A nanobody against thymidylate kinase

Our starting design is a nanobody of 120 residues that lays its third binding loop, CDR3, along an exposed strand of the target, thymidylate kinase. Every structure and binding effect described here is computed, and none has been measured.

The target sequence: MPAHAPDFLVLLGADYAGKSTAMARLRHTAPADTADTADTAGAGTGPRRRTLSTDEDFLAPQHQLLNRLRRDVVKDVAANEQAYSPDFLATLLQSAAVHLRDEILRDPAAPAVVDSYYYKLLAKCRLAGARDNSLFAWWRSFPQPRRVIYLQVSPSSAWRRAGHGRALNRLEYYGPRPTLDGFTRYQDDLAKTMHDEIAHLPVTVVDEHPDPRATAQAIQKVIDHELG

The starting binder: EVQLVESGGGLVQPGGSLRLSCTTSTSLSSIEEIGWYRQAPGKQRELVASIKNDGSTKYADSMKGRFTISRDNARNTVFLEMNNLTTEDTAVYYCNAFLRVAEGVEQNYWGQGTQVTVSS

Folding the sequences together gives this model.
Amino acid sequence: MPAHAPDFLVLLGADYAGKSTAMARLRHTAPADTADTADTAGAGTGPRRRTLSTDEDFLAPQHQLLNRLRRDVVKDVAANEQAYSPDFLATLLQSAAVHLRDEILRDPAAPAVVDSYYYKLLAKCRLAGARDNSLFAWWRSFPQPRRVIYLQVSPSSAWRRAGHGRALNRLEYYGPRPTLDGFTRYQDDLAKTMHDEIAHLPVTVVDEHPDPRATAQAIQKVIDHELG
Amino acid sequence: EVQLVESGGGLVQPGGSLRLSCTTSTSLSSIEEIGWYRQAPGKQRELVASIKNDGSTKYADSMKGRFTISRDNARNTVFLEMNNLTTEDTAVYYCNAFLRVAEGVEQNYWGQGTQVTVSS
């Protein structure tokens, strides 16, 4: 059975790479800023670009359950490695991956930019100790993007953006508490694991710029070129 | 948009040789690094060999001495000479080109692949 191939890009990068700034800029493109000028679903205007993420600001009211799951369950599970296996953690993170896949498929003809997709979640599960399993095989069967845009950032820059460790969660560093060394080793492993996962895809690497706005502008130009 | 077209794959007996070609739609001088990857069924795609614009080459350890990458700038073509092939070399071979498209922005491009089958 031929499958309609949805047209989407994935924005990927290690923690604190600047993805949130870039996603926010993309969402606030001028036509997308005016809900009162948007026609009903499917009304005939030019191409609409969707921005898909599980971050709270991007979730529709009916999908806010994912935010509660992250805050109230995943946070505690990730902090309690002795009580919960890496496989248990993966079953919880799966909900975010499936949500993004479902949103991609809801309107496959509309171009989308997707925040991280399953690639970062899979990599974090691997770093937590999960082995290849049937969940990962299922995630890998999901629709694949036309291209991945990868934000390259140094761990030292990311550490500063994370308030020198004050903003970190348990899935962003090694060791019992956040240190620069534990963060750096984790982020290096995370980047390597994500690169392995996307090695067969077309990838655009965007290097870090000292000014985060220049990085966001470079990303915007790449996305505009790819999606028209 | 850079187009890459592979050719030269086929069926060969163990111990045999093949030459793969990858022709590009743009000048090789504008491509920072170009090379060959392969993917066997159920396995991840892996580097075989690559060549940079300055002529330097890189080979996966298991290919050293058996495979040679080269380029012909006049024809916009990169070659992979494969010698002493074994059944472990059976895979789809892909061409990949990596180039800078703007300051601080690099992109890769893939070809469609060419099948190499080593079987007696």
């Amino acid at each position: 059975m031929p499958a309609h191939a949805p047209d989407f890009l994935v924005l990927l990068g290690a923690d604190y790479a600047g993805k949130s700034t870039a996603m926010a800029r993309l969402r606030h493109t001028a036509p997308a800023d005016t809900a009162d000028t948007a026609d009903t679903a499917g009304a005939g205007t030019g191409p609409r670009r969707r921005t898909l993420s599980t971050d709270e600001d991007f979730l529709a009211p009916q999908h806010q359950l994912l935010n509660r799951l992250r805050r109230d369950v995943v946070k505690d599970v990730a902090a309690n490695e002795q009580a919960y296996s890496p496989d248990f953690l993966a079953t919880l993170l799966q909900s975010a991956a499936v949500h993004l896949r479902d949103e991609i498929l809801r309107d496959p003809a509309a171009p989308a930019v997707v925040d991280s997709y399953y690639y970062k979640l899979l990599a974090k599960c691997r770093l937590a100790g999960a082995r290849d399993n049937s969940l990962f095989a299922w995630w890998r069967s999901f629709p694949q993007p036309r291209r991945v845009i990868y934000l390259q950032v140094s761990p030292s820059s990311a550490w500063r953006r994370a308030g020198h460790g004050r903003a970190l969660n348990r899935l962003e560093y090694y060791g019992p508490r956040p240190t620069l060394d534990g963060f750096t080793r984790y982020q290096d492993d995370l980047a390597k694991t994500m690169h392995d996962e996307i090695a067969h895809l077309p990838v655009t690497v965007v290097d870090e710029h000292p000014d985060p706005r220049a990085t966001a502008q470079a990303i915007q130009k790449v996305i505009d070129h790819e999606l028209g | 948009e850079v187009q890459l077209v592979e050719s030269g794959g086929g069926l060969v007996q163990p111990g045999g040789s093949l030459r793969l070609s990858c022709t590009t739609s743009t000048s090789l001088s504008s491509i920072e690094e170009i090379g060959w990857y392969r993917q066997a069924p159920g396995k991840q795609r892996e580097l075989v060999a690559s060549i940079k614009n300055d002529g330097s080459t890189k080979y996966a350890d298991s290919m050293k001495g058996r495979f040679t990458i080269s380029r012909d700038n006049a024809r916009n073509t990169v070659f992979l000479e494969m010698n002493n092939l074994t059944t472990e070399d059976t895979a789809v071979y892909y061409c990949n080109a990596f180039l800078r498209v703007a300051e601080g922005v690099e992109q890769n491009y893939w070809g469609q692949g060419t099948q190499v089958t080593v079987s007696s």

Residues are numbered sequentially along each chain, without an antibody numbering scheme. The binder's G104, E106 and N108 make backbone hydrogen bonds with the target's D207, V205 and V203 respectively, much as neighbouring strands do in a sheet. Between them, the binder's V105 rests on target V206, and its Q107 lies against target R147 and T204. From the framework, R45 touches target H200, while W110 meets target L201 and P202.

We begin with G104->M and V105->W. With these changes, the binder is expected to bind far less tightly. The glycine's backbone bond to target D207 and the valine's contact with target V206 give way to a complex that cannot be placed reliably. The added bulk may not fit beside the strand, but we cannot tell which change is responsible.

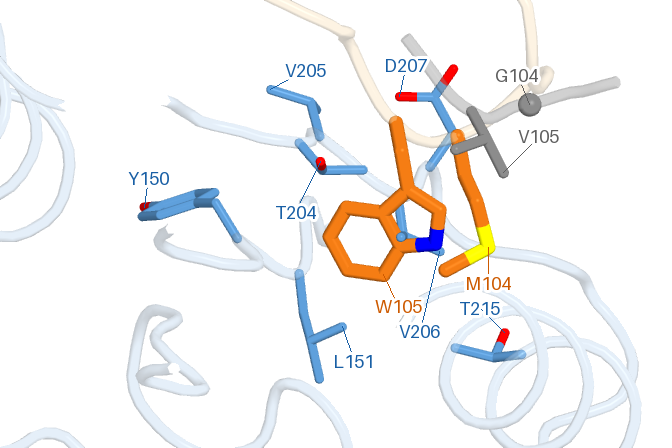
G104->M and V105->W are overlaid on the earlier pose near target T204 through D207, with old side chains gray, new ones orange and target residues blue. In every panel, a dashed line is a polar contact in that particular model; some don't hold up in repeat predictions, and the text doesn't count them.

Next comes N108->Q. Predicted binding strength for this mutant is far lower than for the best design so far, still our starting one. Beyond its backbone pairing, the asparagine bonds through its side chain to the backbone of target V203, and through its own backbone to target R147. Glutamine offers the same amide one carbon farther out, yet no dependable pose emerges, which suggests that reach matters here.

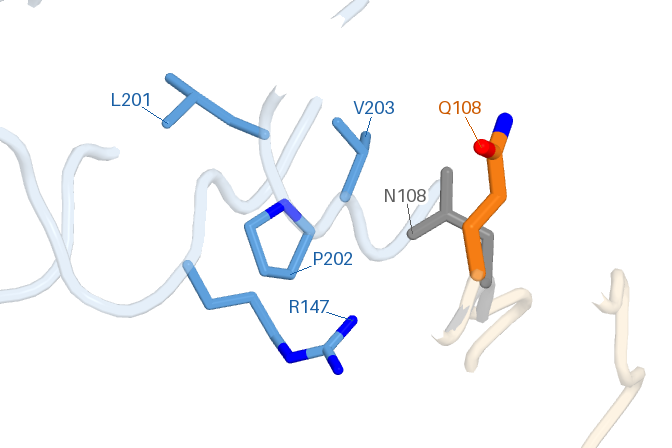
N108->Q is overlaid on the earlier pose beside target R147, L201, P202 and V203.

At the same position we have N108->L. Our model estimates that it greatly diminishes binding, and the pose is again uncertain. Leucine is roughly the size of asparagine, but its side chain cannot hydrogen-bond to target V203, so filling the space seems insufficient.

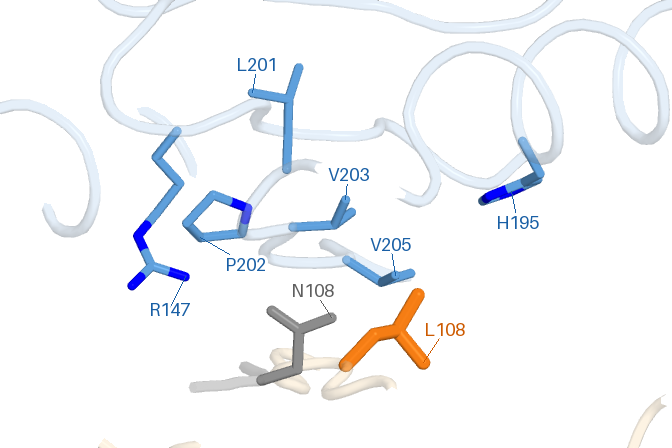
N108->L is shown among target R147, H195 and L201 through V203.

After N108->D, modelled binding of the target deteriorates sharply, with no trustworthy pose. Aspartate keeps the shape of asparagine but is negative and lacks a side-chain hydrogen donor. A plausible reading is that the target's backbone at V203 needs that donor.

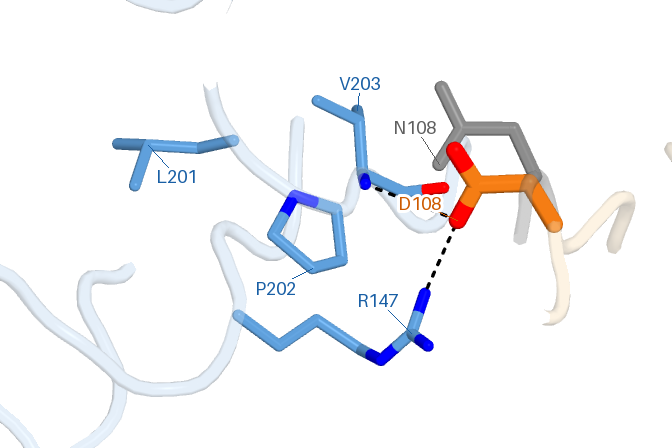
N108->D is shown with target R147, L201, P202 and V203.

One residue back is Q107->V. What this does to predicted binding is weaken it severely. The glutamine lies against target R147 and T204 and hydrogen-bonds to the threonine, whereas with valine the binder finds no clear placement. A short, nonpolar side chain probably cannot replace those interactions.

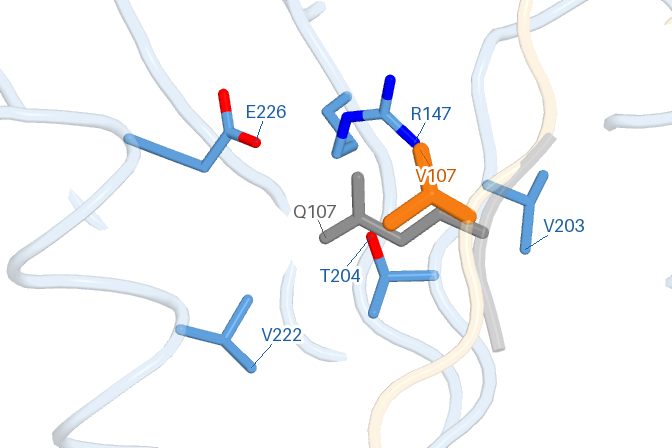
Q107->V is overlaid on the earlier pose near target R147, T204 and V222.

Now take N53->R with V105->I. All told, this mutant is predicted to bind the target more strongly. Position 53, in CDR2, makes no lasting contact before or after. At 105, valine touched target V206 on the strand, while the longer isoleucine reaches target A218 and V222 on the adjacent helix. That nonpolar contact is a likely explanation, although the changes are not tested separately. We carry both forward.

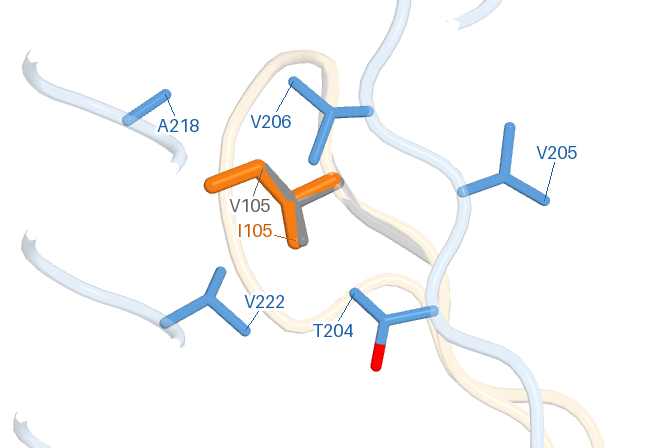
V105->I is shown with target T204 through V206, A218 and V222.

On this new background come G104->D and N108->S. With them, the binder is expected to bind much less tightly. Both original residues bonded to the target's strand, and the mutant has no reliable pose. Aspartate could bring negative charge near target D207, and serine may be too short to stand in for asparagine; either or both could matter.

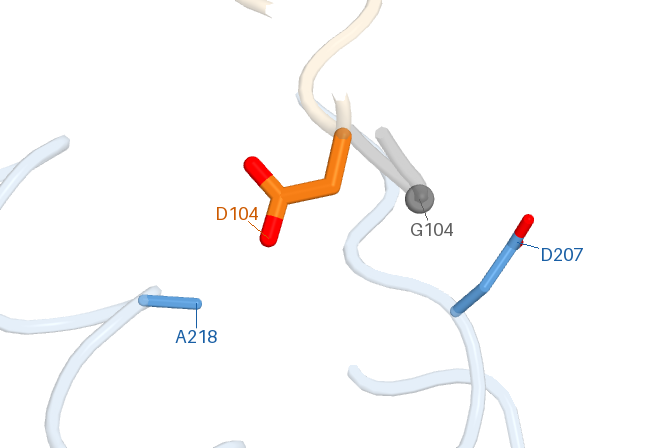
G104->D is overlaid on the earlier pose beside target D207 and A218.

Then we have E106->R. Predicted binding strength is higher than for the best design so far. Glutamate held a negative charge close to the negative D207 of the target. Arginine makes a salt bridge there instead, keeps the backbone bond to target V205 and also leans on that valine. Turning repulsion into attraction probably drives the gain.

The neighbours adjust too. The binder's F98 now touches target V205, and its N108 gives up the bond to target R147 while gaining one to the backbone of target L201. Its W110 leaves target P202. We keep the arginine.

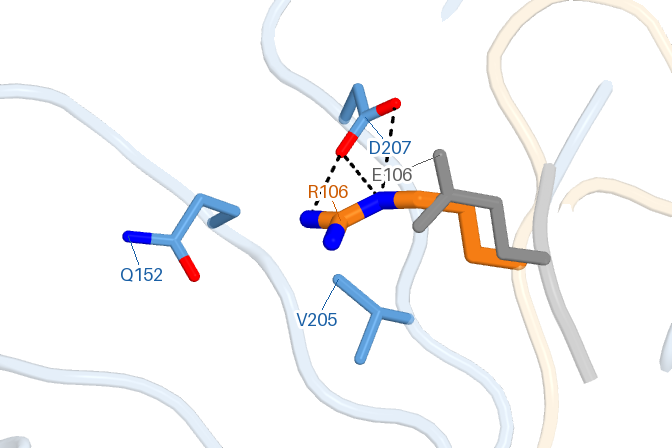
E106->R is shown with target Q152, V205 and D207.

Consider I105->E. Our model estimates that this diminishes binding. Isoleucine lay against target A218 and V222, while glutamate touches only target T204. A charged group seems poorly suited to that nonpolar face of the helix.

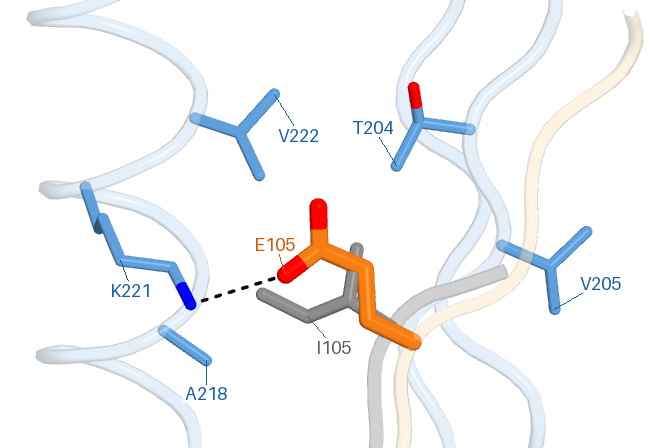
I105->E is shown with target T204, A218, K221 and V222.

After I105->N together with N108->Q, computed binding deteriorates greatly. The isoleucine supplied the helix contacts, and the asparagine at 108 bonded to the backbone of target L201 and V203; with both replaced, the pose is unresolved. N108->Q was already very damaging alone in the starting design, so we learn little about position 105.

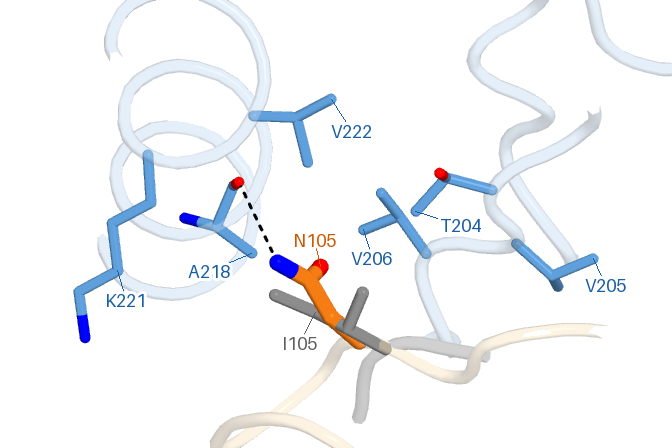
I105->N is shown with target T204, V206, A218 and V222.

The next mutant combines R106->A and N108->L. What the pair does to predicted binding is weaken it. Both positions keep their backbone pairing, but alanine loses the salt bridge to target D207, and leucine, though touching target V203, loses the side-chain bonds to the target's backbone. The binder shifts, its R100 pairing with target D207 and its Q107 losing the bond to target T204. The new salt bridge apparently cannot cover the combined losses.

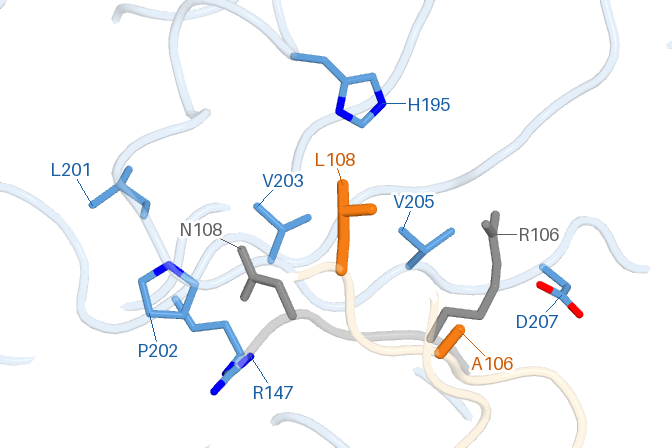
R106->A and N108->L are shown along target L201 through V203, V205 and D207.

Now N108->K on its own. All told, this mutant is predicted to bind more weakly. Of the asparagine's contacts, only the backbone pairing with target V203 survives, and the binder's Q107 and W110 lose their packing on target T204 and H200. Lysine can donate hydrogen bonds, but presumably it is too long to deliver them where the compact amide does.

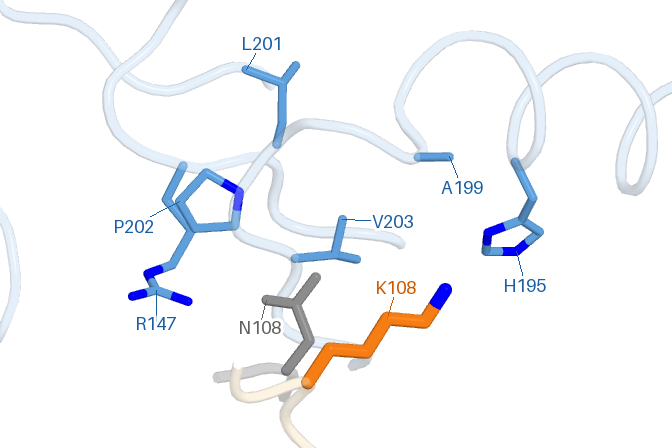
N108->K is shown with target R147, A199 and L201 through V203.

We turn to G104->L and I105->L. With these changes, the binder is expected to bind more tightly. Leucine at 104 keeps the glycine's backbone bond to target D207 and adds a side chain that settles against target H209, A214 and A218. Leucine at 105 retains target A218 and V222 and also meets target T204 and V206, spanning helix and strand. The binder's R100 gains a salt bridge with target D207 as well.

Covering more nonpolar surface probably helps, and the earlier methionine and tryptophan pair suggests that shape matters as much as greasiness. Both leucines go forward, sharing the credit.

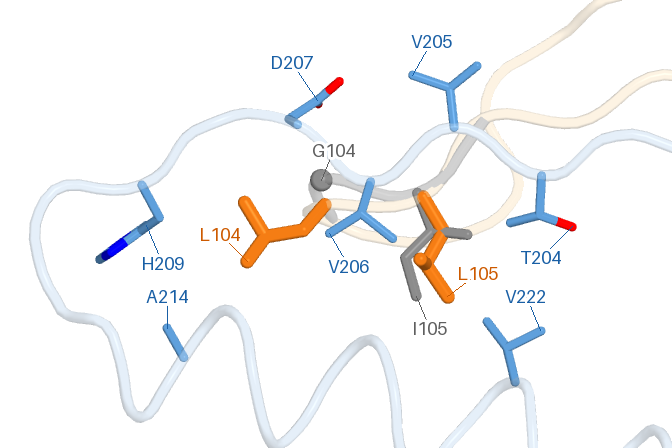
G104->L and I105->L are shown with target T204, V206, D207, H209, A214 and V222.

From there we make F98->S and L104->S. Predicted binding strength is far lower than for the best design so far. Serine at 98 loses the ring's contact with target V205. Serine at 104 keeps its backbone bond but no longer reaches target H209, A214 or A218. The binder's N108 also loses its bond to target L201. Backbone pairing seems to need nonpolar packing around it, though we cannot divide the loss between the changes.

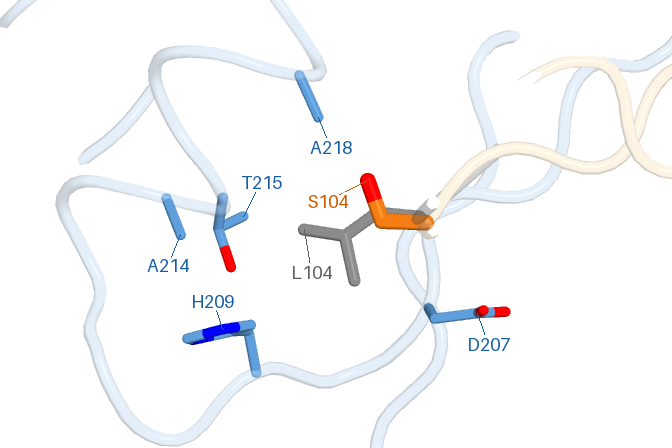
L104->S is shown with target D207, H209, A214 and A218.

Back at position 106 is R106->I. Our model estimates that it diminishes binding. The backbone bond to target V205 stays, but the salt bridge to target D207 goes. The binder's F98 also comes off target V205, and its Q107 trades packing on target T204 for R147. A nonpolar side chain appears to be no substitute for the charge.

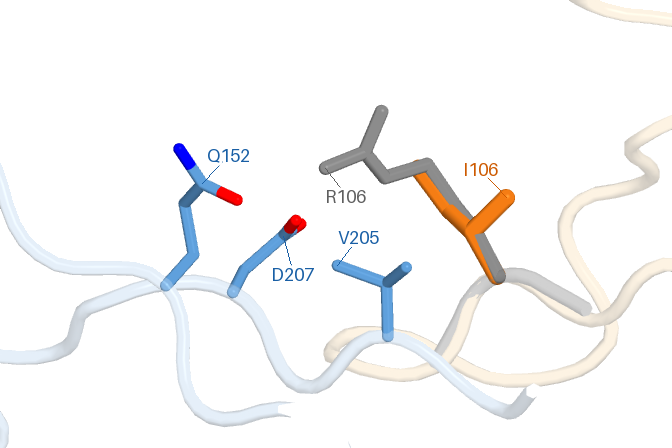
R106->I is shown with target Q152, V205 and D207.

After R106->S, modelled binding of the target deteriorates. Again the backbone bond remains and the salt bridge disappears, this time with no other contacts changing. That supports the inference that positive charge beside target D207 helps in itself, beyond simply removing the original glutamate.

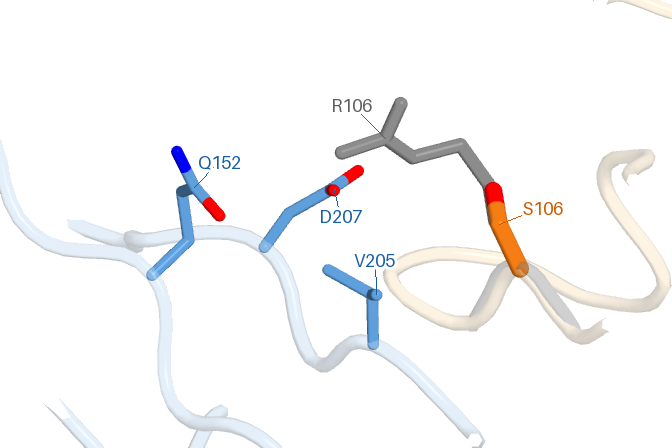
R106->S is shown with target Q152, V205 and D207.

Now take K52->L with L105->V. What these do to predicted binding is leave it about as it is. Position 52, in CDR2, has no persistent contact either way. Valine at 105 touches only target V222, giving up the leucine's contacts with target T204, V206 and A218. The contacts do not explain why this costs nothing evident, and neither change is kept.

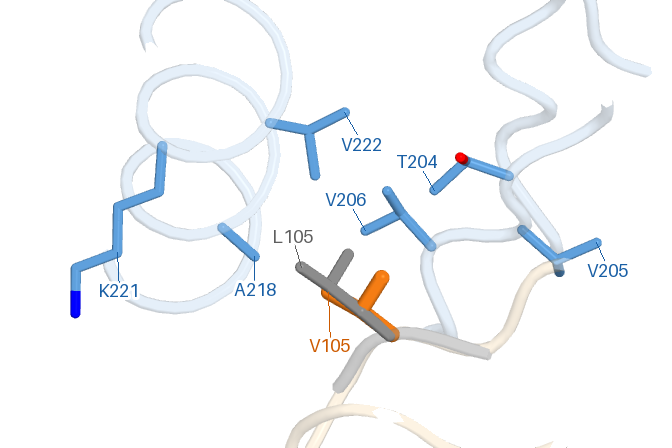
L105->V is shown with target T204, V206, A218 and V222.

The best design overall therefore carries N53->R, G104->L, V105->L and E106->R relative to the start. It is predicted to bind far more strongly than the starting design, and its interface is modelled with confidence.

Its sequence: EVQLVESGGGLVQPGGSLRLSCTTSTSLSSIEEIGWYRQAPGKQRELVASIKRDGSTKYADSMKGRFTISRDNARNTVFLEMNNLTTEDTAVYYCNAFLRVAELLRQNYWGQGTQVTVSS

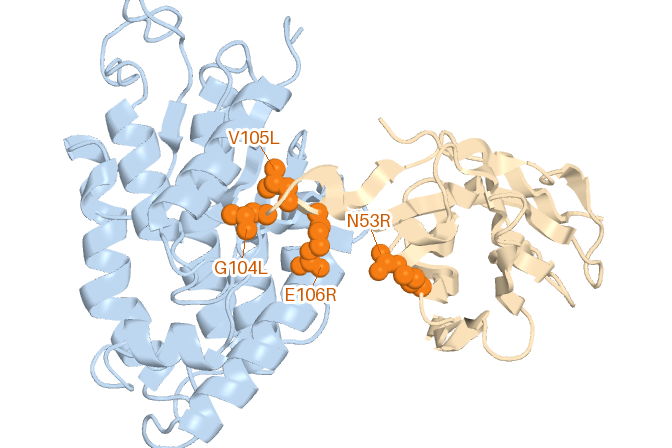
The whole final complex is shown with the target pale blue, the binder pale orange and the side chains that differ from the start as orange spheres.

So what does this target want? The predictions favor a CDR3 that pairs with the target's strand through the backbones of binder positions 104, 106 and 108. They favor asparagine at 108, whose short amide bonds to the backbone of target L201 and V203, and glutamine at 107, bonding to target T204. At 106 they favor arginine facing target D207, which the binder's R100 also engages. At 104 and 105 they favor moderately sized nonpolar side chains against the target's helix, with leucine at 104 and some latitude among leucine, isoleucine and valine at 105. The binder's F98 covers target V205, and its framework residues Y37, Q44, R45 and W110 hold the target's A199 through L201.

The predictions argue against replacing N108, against valine at 107, against negative charge at 105 or 106, and against giving up the positive charge at 106. On evidence from paired changes only, they also discourage methionine with tryptophan at 104 and 105, and small polar residues at 98 and 104.